User: The target is a YbjN domain-containing protein from Mycobacteriaceae. Where does this 84-residue minibinder sit on it?

Target: MKPAEVERFLEPTLTRAGLKLDEIQGDEIYGDRPAWAVYYRGHDSKLQVCWSARDGGIDFMLAPLDAPNEFGLLNRSKKWQFMLLLSAAHDDLTTPGLDADDNEVMSWLEALFKIHFEAARDALRSQAGTSDTP

Starting binder: MTREELLRAAAKRLVGRNAEHAARVAKKYIRALQDDRGVDVEFTLSAYIDEDGEAMLTITTEDGTVTLHLADVLLAALRERRNQ

Predicted starting complex, target first:
Amino acid sequence: MKPAEVERFLEPTLTRAGLKLDEIQGDEIYGDRPAWAVYYRGHDSKLQVCWSARDGGIDFMLAPLDAPNEFGLLNRSKKWQFMLLLSAAHDDLTTPGLDADDNEVMSWLEALFKIHFEAARDALRSQAGTSDTP
Amino acid sequence: MTREELLRAAAKRLVGRNAEHAARVAKKYIRALQDDRGVDVEFTLSAYIDEDGEAMLTITTEDGTVTLHLADVLLAALRERRNQ
Repeated sequence: MKPAEVERFLEPTLTRAGLKLDEIQGDEIYGDRPAWAVYYRGHDSKLQVCWSARDGGIDFMLAPLDAPNEFGLLNRSKKWQFMLLLSAAHDDLTTPGLDADDNEVMSWLEALFKIHFEAARDALRSQAGTSDTP
Repeated sequence: MTREELLRAAAKRLVGRNAEHAARVAKKYIRALQDDRGVDVEFTLSAYIDEDGEAMLTITTEDGTVTLHLADVLLAALRERRNQ
């Protein structure tokens, strides 16, 4: 899947959550293989939708508003964290198999986001408020 | 909640939802650390919930197999990235 296709599919759901498209980095390289990331800016946090050929799969990551746009785990600021690690929410979703088509994968991504984004955003905000408040 | 407690809960959720996805997330952290250090050791991972309900990660290299709590691996990886 290409970054523009993922962005177009997810745009209604991300917009409803208050996220605006910030940047598309379609030409990343990770482990000498293609990668891409799409960045969104929300009210109190940023979201990254990223993919790499090296690792496969599309992931959601969150960061504070002051984080630079950095691909995946190459984020030298160390401010980007996986949504599913941040979220305490539960879901009963079945992860698509290796032979799933693009629409099945994108529907699953949309469902994951709807269940986990706000829990993840709240967890991220909580970390900022308790650990490093000046 | 401490960072360790949060990671322990997250690890159980992640493996419980999808063990293959959990292993893939762990692999990304380990690969990023290998790349940063110039190390290129081949490894495979599998994740599972053990009989006590703990999220476990099995790491296999040519030298053998080790089984660790997934949360300990994630915590170590996050500590390492913070100290760079």

Advisor: Its helices cover a hydrophobic patch formed by the target's Leu73, Phe82, Leu84 and Leu85, flanked by charged residues such as Arg54, Asp59 and Asp91. All structures and outcomes here are computed predictions, with nothing measured in a lab.

User: With the starting binder as the baseline, what do Ala32 to Glu and Leu68 to Glu do?

Advisor: Ala32, in helix 2, grazes target Tyr30 and Leu73, while Leu68, on a strand, has no lasting contact. Predicted binding is essentially unchanged, so the baseline stays. Glu32 only brushes target Leu73 and Leu74, which may explain why its charge is tolerated.

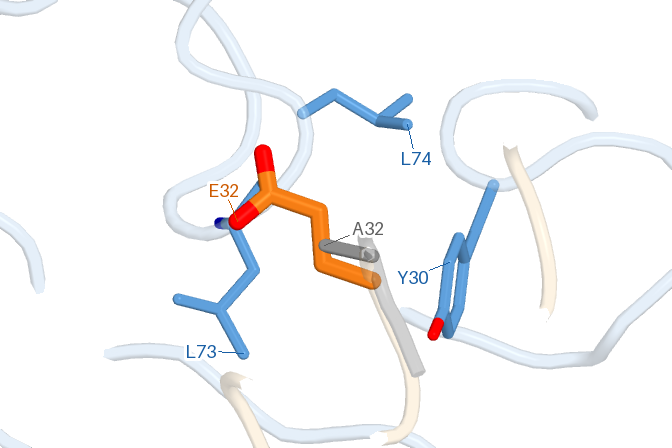
Ala32 to Glu near target Tyr30, Leu73 and Leu74, with the old side chain gray, the new one orange and target residues blue. These views use one predicted model apiece and draw its polar contacts as dashes; only those that persist from model to model count as bonds in the text.

User: What about Arg13 to Met with Arg24 to Asp?

Advisor: Arg13, in helix 1, hydrogen-bonds to the target's Ser87 backbone and rests against Ala88. Arg24, in helix 2, skims target Asp55 and Asp59. The pair is predicted to impair binding and is dropped. The variant cannot be placed reliably on the target. A lost hydrogen bond or repulsion between aspartates could be responsible.

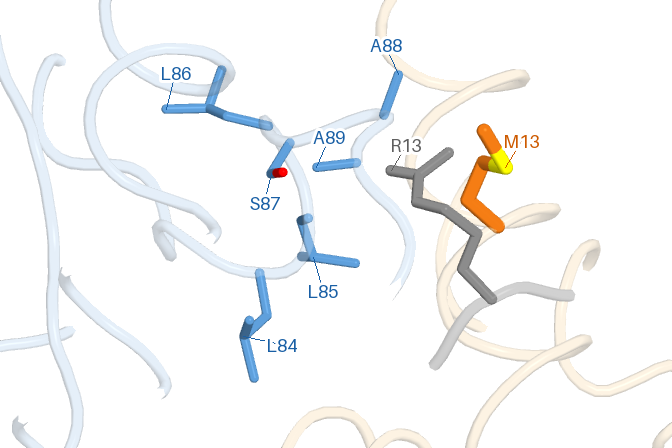
Arg13 to Met, overlaid on the baseline's pose, beside target Leu84 through Ala89.

User: And Leu68 to Ser with Arg81 to Trp?

Advisor: Leu68 is off the interface. Arg81, in helix 3, hydrogen-bonds to the target's Leu73 and Asn75 backbones and lies against Lys78. Predicted binding holds about level, and neither is kept. Trp81 meets target Leu73 and Leu74, perhaps trading polar contact for hydrophobic contact.

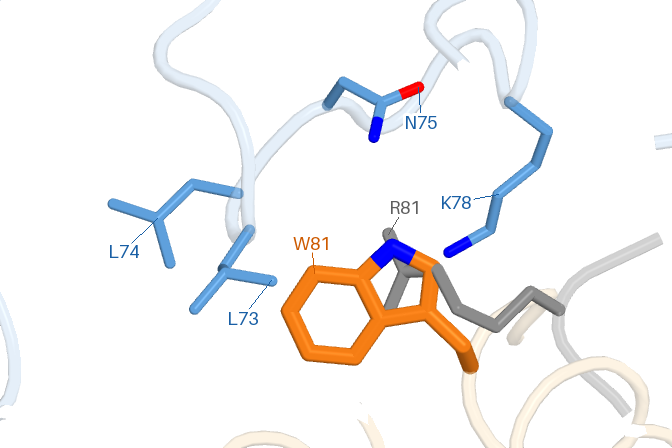
Arg81 to Trp beside target Leu73, Leu74, Asn75 and Lys78.

User: What does Asn83 to Gln do?

Advisor: Asn83, at the end of helix 3, only brushes target Lys78. Binding is predicted to stay much the same, so the baseline stands. Gln83 is just as peripheral, which probably explains it.

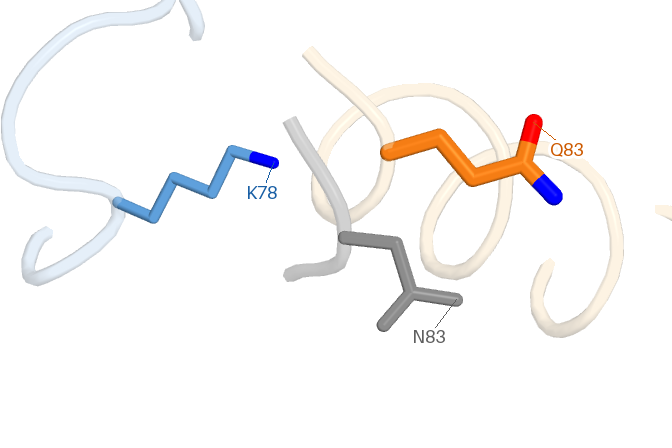
Asn83 to Gln near target Lys78.

User: How about His21 to Asp with Lys27 to Arg?

Advisor: Both are in helix 2, where His21 sits against target Leu84 and Trp108, and Lys27 has no regular partner. This variant is predicted to improve binding greatly and becomes the baseline. Asp21 still touches target Leu84 and hydrogen-bonds to Thr95, despite the like charge of Asp91 nearby. Arg27 grazes target Arg54 and Asp55. The new hydrogen bond may help, but neither substitution is tested alone.

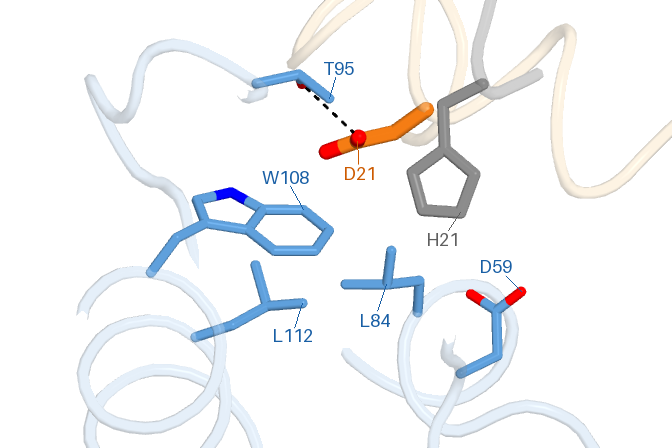
His21 to Asp among target Leu84, Thr95 and Trp108.

User: What happens with Ala10 to Phe and Tyr29 to Leu?

Advisor: Ala10, in helix 1, touches target Leu85, and Tyr29, in helix 2, covers target Leu73, Phe82 and Leu85. Together the substitutions are predicted to impair binding severely and are discarded. No dependable bound arrangement emerges. Phenylalanine may crowd a tight spot, or leucine may cover the patch less well than a ring.

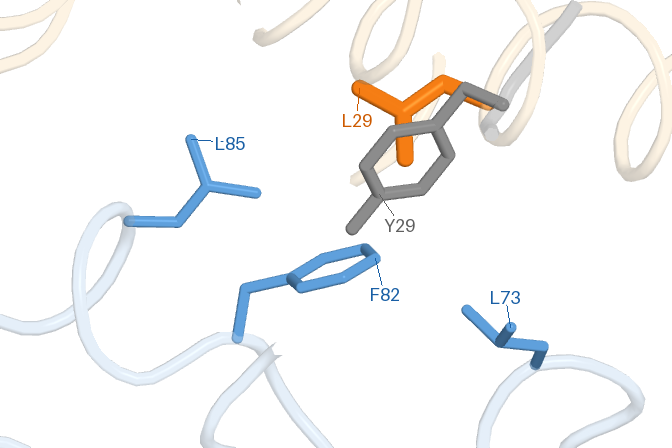
Tyr29 to Leu beside target Leu73, Phe82 and Leu85.

User: And Val25 to Ile with Arg31 to Tyr?

Advisor: In helix 2, Val25 contacts target Phe82, while Arg31 lies against target Asp55 and the similarly positive Arg54. The pair is predicted to improve binding, and both carry forward. Ile25 reaches target Leu85 as well as Phe82, and Tyr31 keeps the arginine's partners without its charge. Fuller packing, less repulsion or both could contribute.

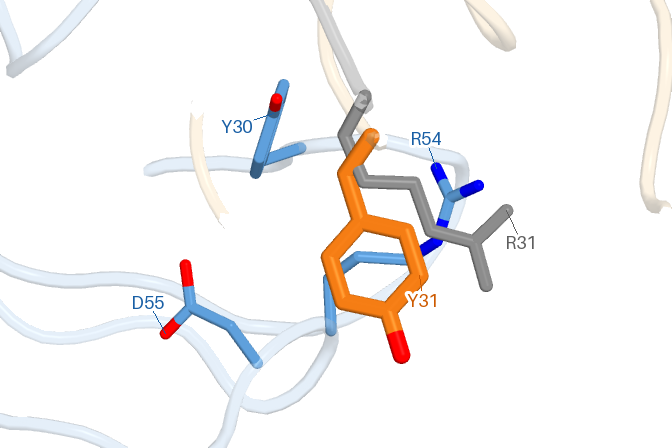
Arg31 to Tyr near target Tyr30, Arg54 and Asp55.

User: What about Arg17 to Tyr alone?

Advisor: From helix 1, Arg17 hydrogen-bonds to the target's backbone at Leu84, Ser87 and Ala89, and touches its His90, Asp91 and His116. Tyrosine is predicted to impair binding sharply, so arginine stays. The ring still meets target His90 and His116, but the backbone bonds vanish, probably because a hydroxyl cannot replace arginine's fan of hydrogen-bond donors.

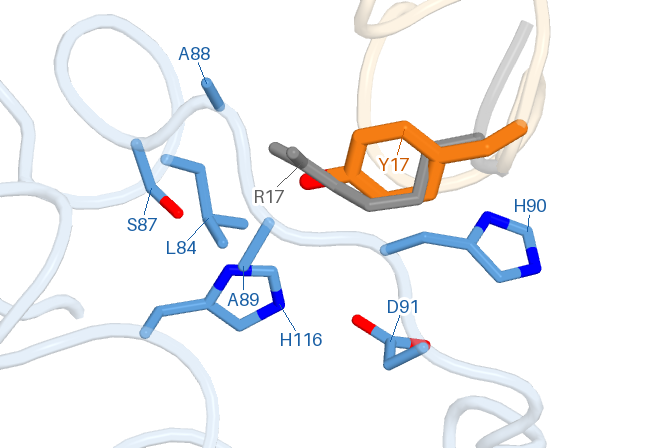
Arg17 to Tyr among target Leu84, Ser87, Ala89, His90 and His116.

User: How does Ala10 to Phe fare alongside Arg81 to Phe?

Advisor: Ala10 rests on target Leu85, and Arg81 now bonds to the target's Leu73 backbone and leans on Lys78. The variant is predicted to impair binding heavily and is set aside. Phe10 touches target Leu84 and Leu85, while Phe81 has only a hydrogen bond from its backbone to target Lys78. Both variants containing Phe10 fare badly, which suggests crowding, though neither isolates it.

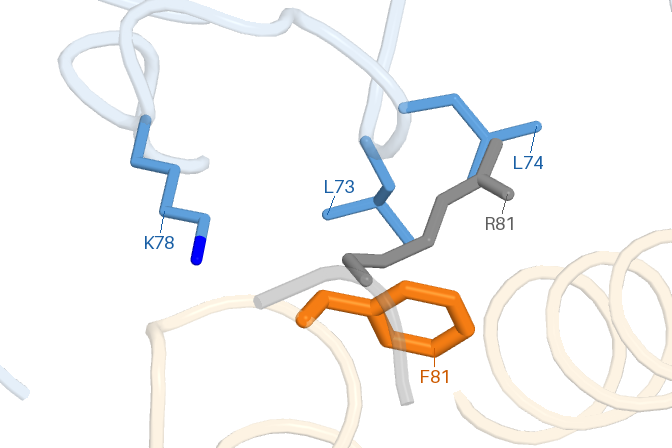
Arg81 to Phe beside target Leu73, Leu74 and Lys78.

User: And Ile25 to Met?

Advisor: Ile25 sits against target Phe82 and Leu85. Methionine is predicted to impair binding greatly, so isoleucine remains. Met25 loses target Leu85, and the binder's Arg17 loses its bonds to the target backbone. A compact, branched side chain may seat the helix better than a long, flexible one.

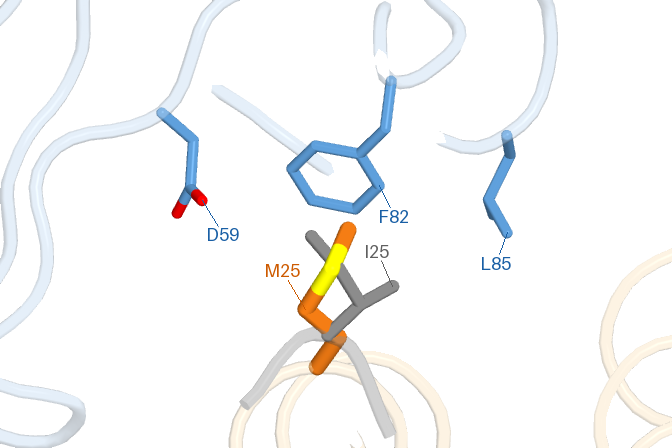
Ile25 to Met near target Asp59, Phe82 and Leu85.

User: What do Arg13 to Glu and Ala32 to Pro do?

Advisor: Here Arg13 bonds to the target's Leu85 backbone and touches Ala88, while Ala32 grazes target Leu73. These are predicted to impair binding severely, and neither is adopted. The binder's placement becomes uncertain. Glutamate cannot donate arginine's hydrogen bond and proline may distort helix 2, so either could be the cause.

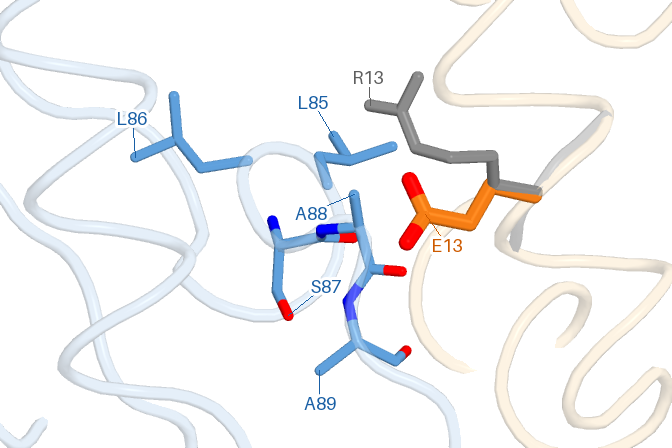
Arg13 to Glu, overlaid on the baseline's pose, beside target Leu85 through Ala89.

User: What about Arg17 to Thr with Arg81 to Ile?

Advisor: Both arginines bond to the target backbone, Arg17 at Leu84, Ser87 and Ala89, and Arg81 at Leu73. Replacing them is predicted to impair binding strongly, leaving the baseline in place. Those bonds disappear: Thr17 touches only target Asp91, and Ile81 bonds through its backbone to target Lys78. Given the tyrosine result, losing Arg17 is probably a large part of it.

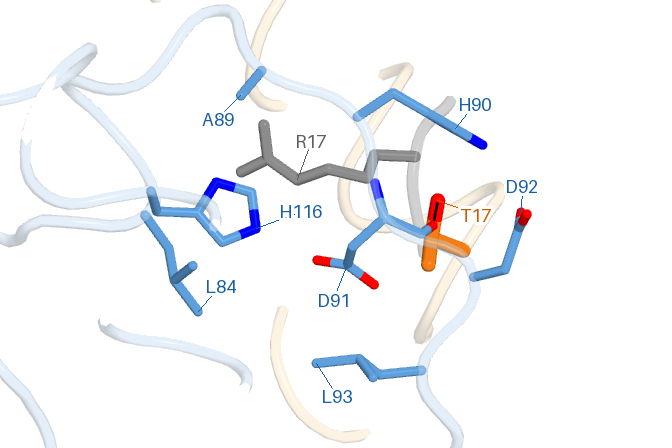
Arg17 to Thr among target Leu84, Ala89, Asp91 and His116.

User: And Gln34 to Met with Arg81 to Met?

Advisor: Gln34, in helix 2, hydrogen-bonds to target Arg54, and Arg81 engages target Leu73 and Lys78. No appreciable change in binding is predicted, so the baseline holds. Met34 loses steady contact, while Met81 lies along target Leu73 and Lys78. Both original hydrogen bonds seem dispensable here, perhaps because methionine's packing compensates.

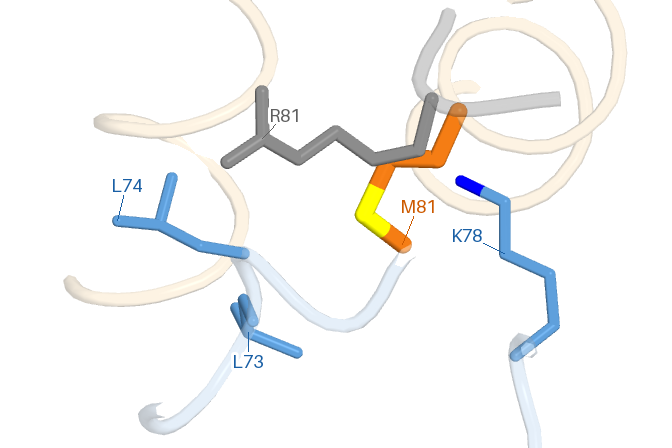
Arg81 to Met beside target Leu73, Leu74 and Lys78.

User: How about Lys28 to Glu with Tyr31 to Lys?

Advisor: Lys28, in helix 2, forms salt bridges with target Asp55 and Asp59 and touches Phe82. Tyr31 rests on target Arg54 and Asp55. The combination is predicted to impair binding drastically and is rejected. No reliable complex is modelled, plausibly because both substitutions put like charges together, Glu28 by the aspartates and Lys31 by target Arg54.

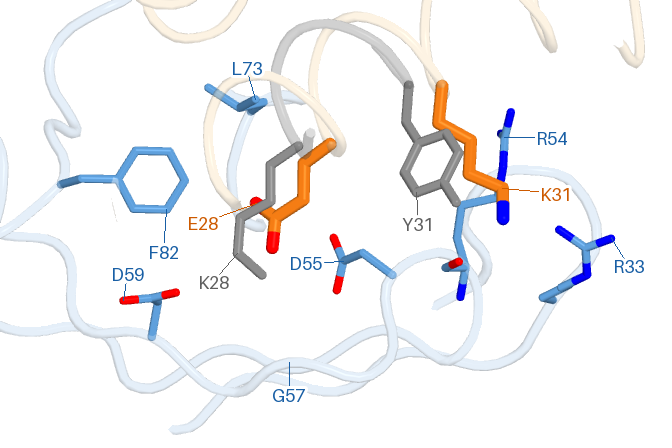
Lys28 to Glu and Tyr31 to Lys, overlaid on the baseline's pose, near target Arg54, Asp55 and Asp59.

User: What does Asp36 to Phe do?

Advisor: Asp36, in helix 2, has no consistent target partner. Phenylalanine is predicted to improve binding and joins the baseline. Its ring settles against target Leu74, probably extending the hydrophobic interface over a surface that a carboxylate suits poorly.

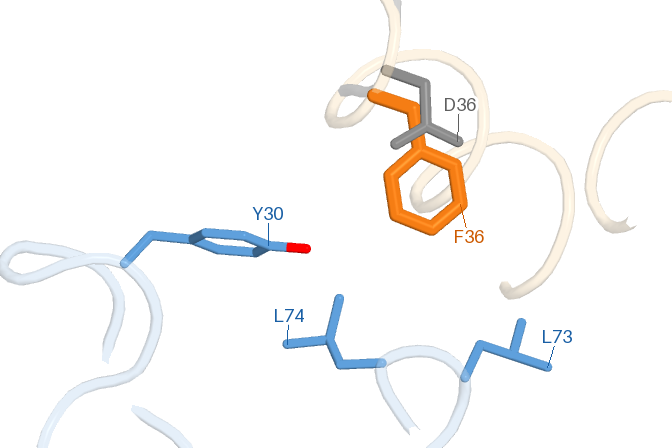
Asp36 to Phe near target Tyr30, Leu73 and Leu74.

User: And Arg81 to Trp on this baseline?

Advisor: Arg81 still bonds to the target's Leu73 backbone and leans on Lys78. This time tryptophan is predicted to impair binding, so arginine is retained. Trp81 exchanges those contacts for target Leu74. It was tolerated earlier alongside Leu68 to Ser, but the binder's Phe36 now touches that same target leucine, perhaps leaving tryptophan little to add.

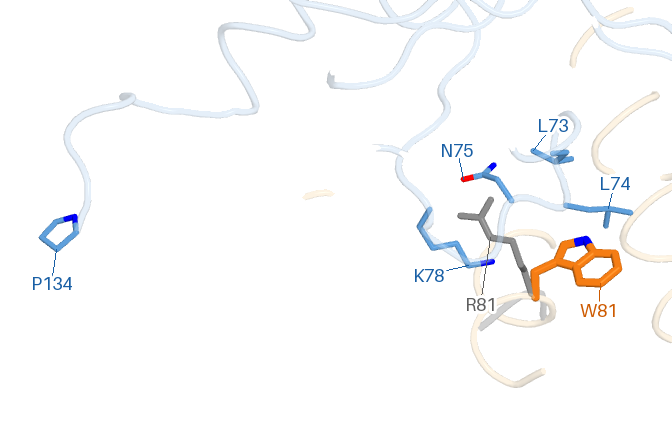
Arg81 to Trp beside target Leu73, Leu74, Lys78 and Pro134.

User: Which design ranks best overall?

Advisor: The one combining His21 to Asp, Val25 to Ile, Lys27 to Arg, Arg31 to Tyr and Asp36 to Phe. Together these are predicted to improve binding greatly over the start.

Its sequence: MTREELLRAAAKRLVGRNAEDAARIARKYIYALQDFRGVDVEFTLSAYIDEDGEAMLTITTEDGTVTLHLADVLLAALRERRNQ

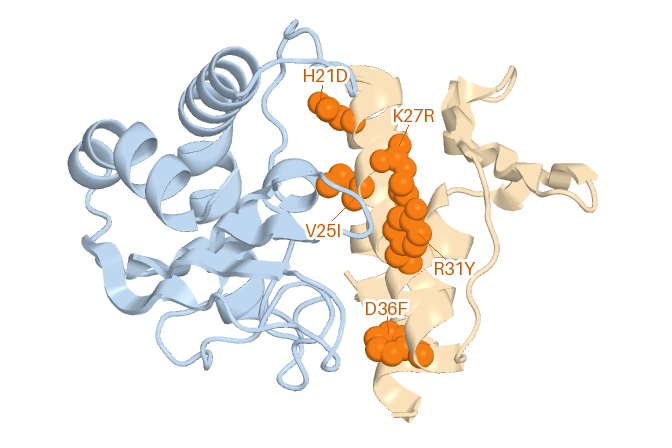
The final complex, with the target pale blue, the binder pale orange and side chains that differ from the start as orange spheres.

User: So what does this target want from a binder?

Advisor: The predictions favor a closely fitted hydrophobic center, with binder Ala10, Leu14, Ile25 and Tyr29 over target Leu73, Phe82, Leu84 and Leu85. Single substitutions give the clearest evidence: branched isoleucine over methionine at 25, a hydrophobic ring at 36 to reach target Leu74, and arginine at 17 to donate hydrogen bonds to the target backbone.

Paired substitutions suggest, less firmly, keeping Arg13 against the target backbone, Asp21 by target Thr95, a positive Lys28 by target Asp55 and Asp59, and an uncharged Tyr31 by target Arg54. Binder positions 34, 68 and 83 appear tolerant, and position 81 accepts arginine or methionine.

The predictions disfavor replacing Arg17, or placing tryptophan at 81 once Phe36 is present. More tentatively, they argue against bulk at 10, leucine at 29, proline in helix 2, and charges at 24, 28 or 31 that match the target's nearby charges.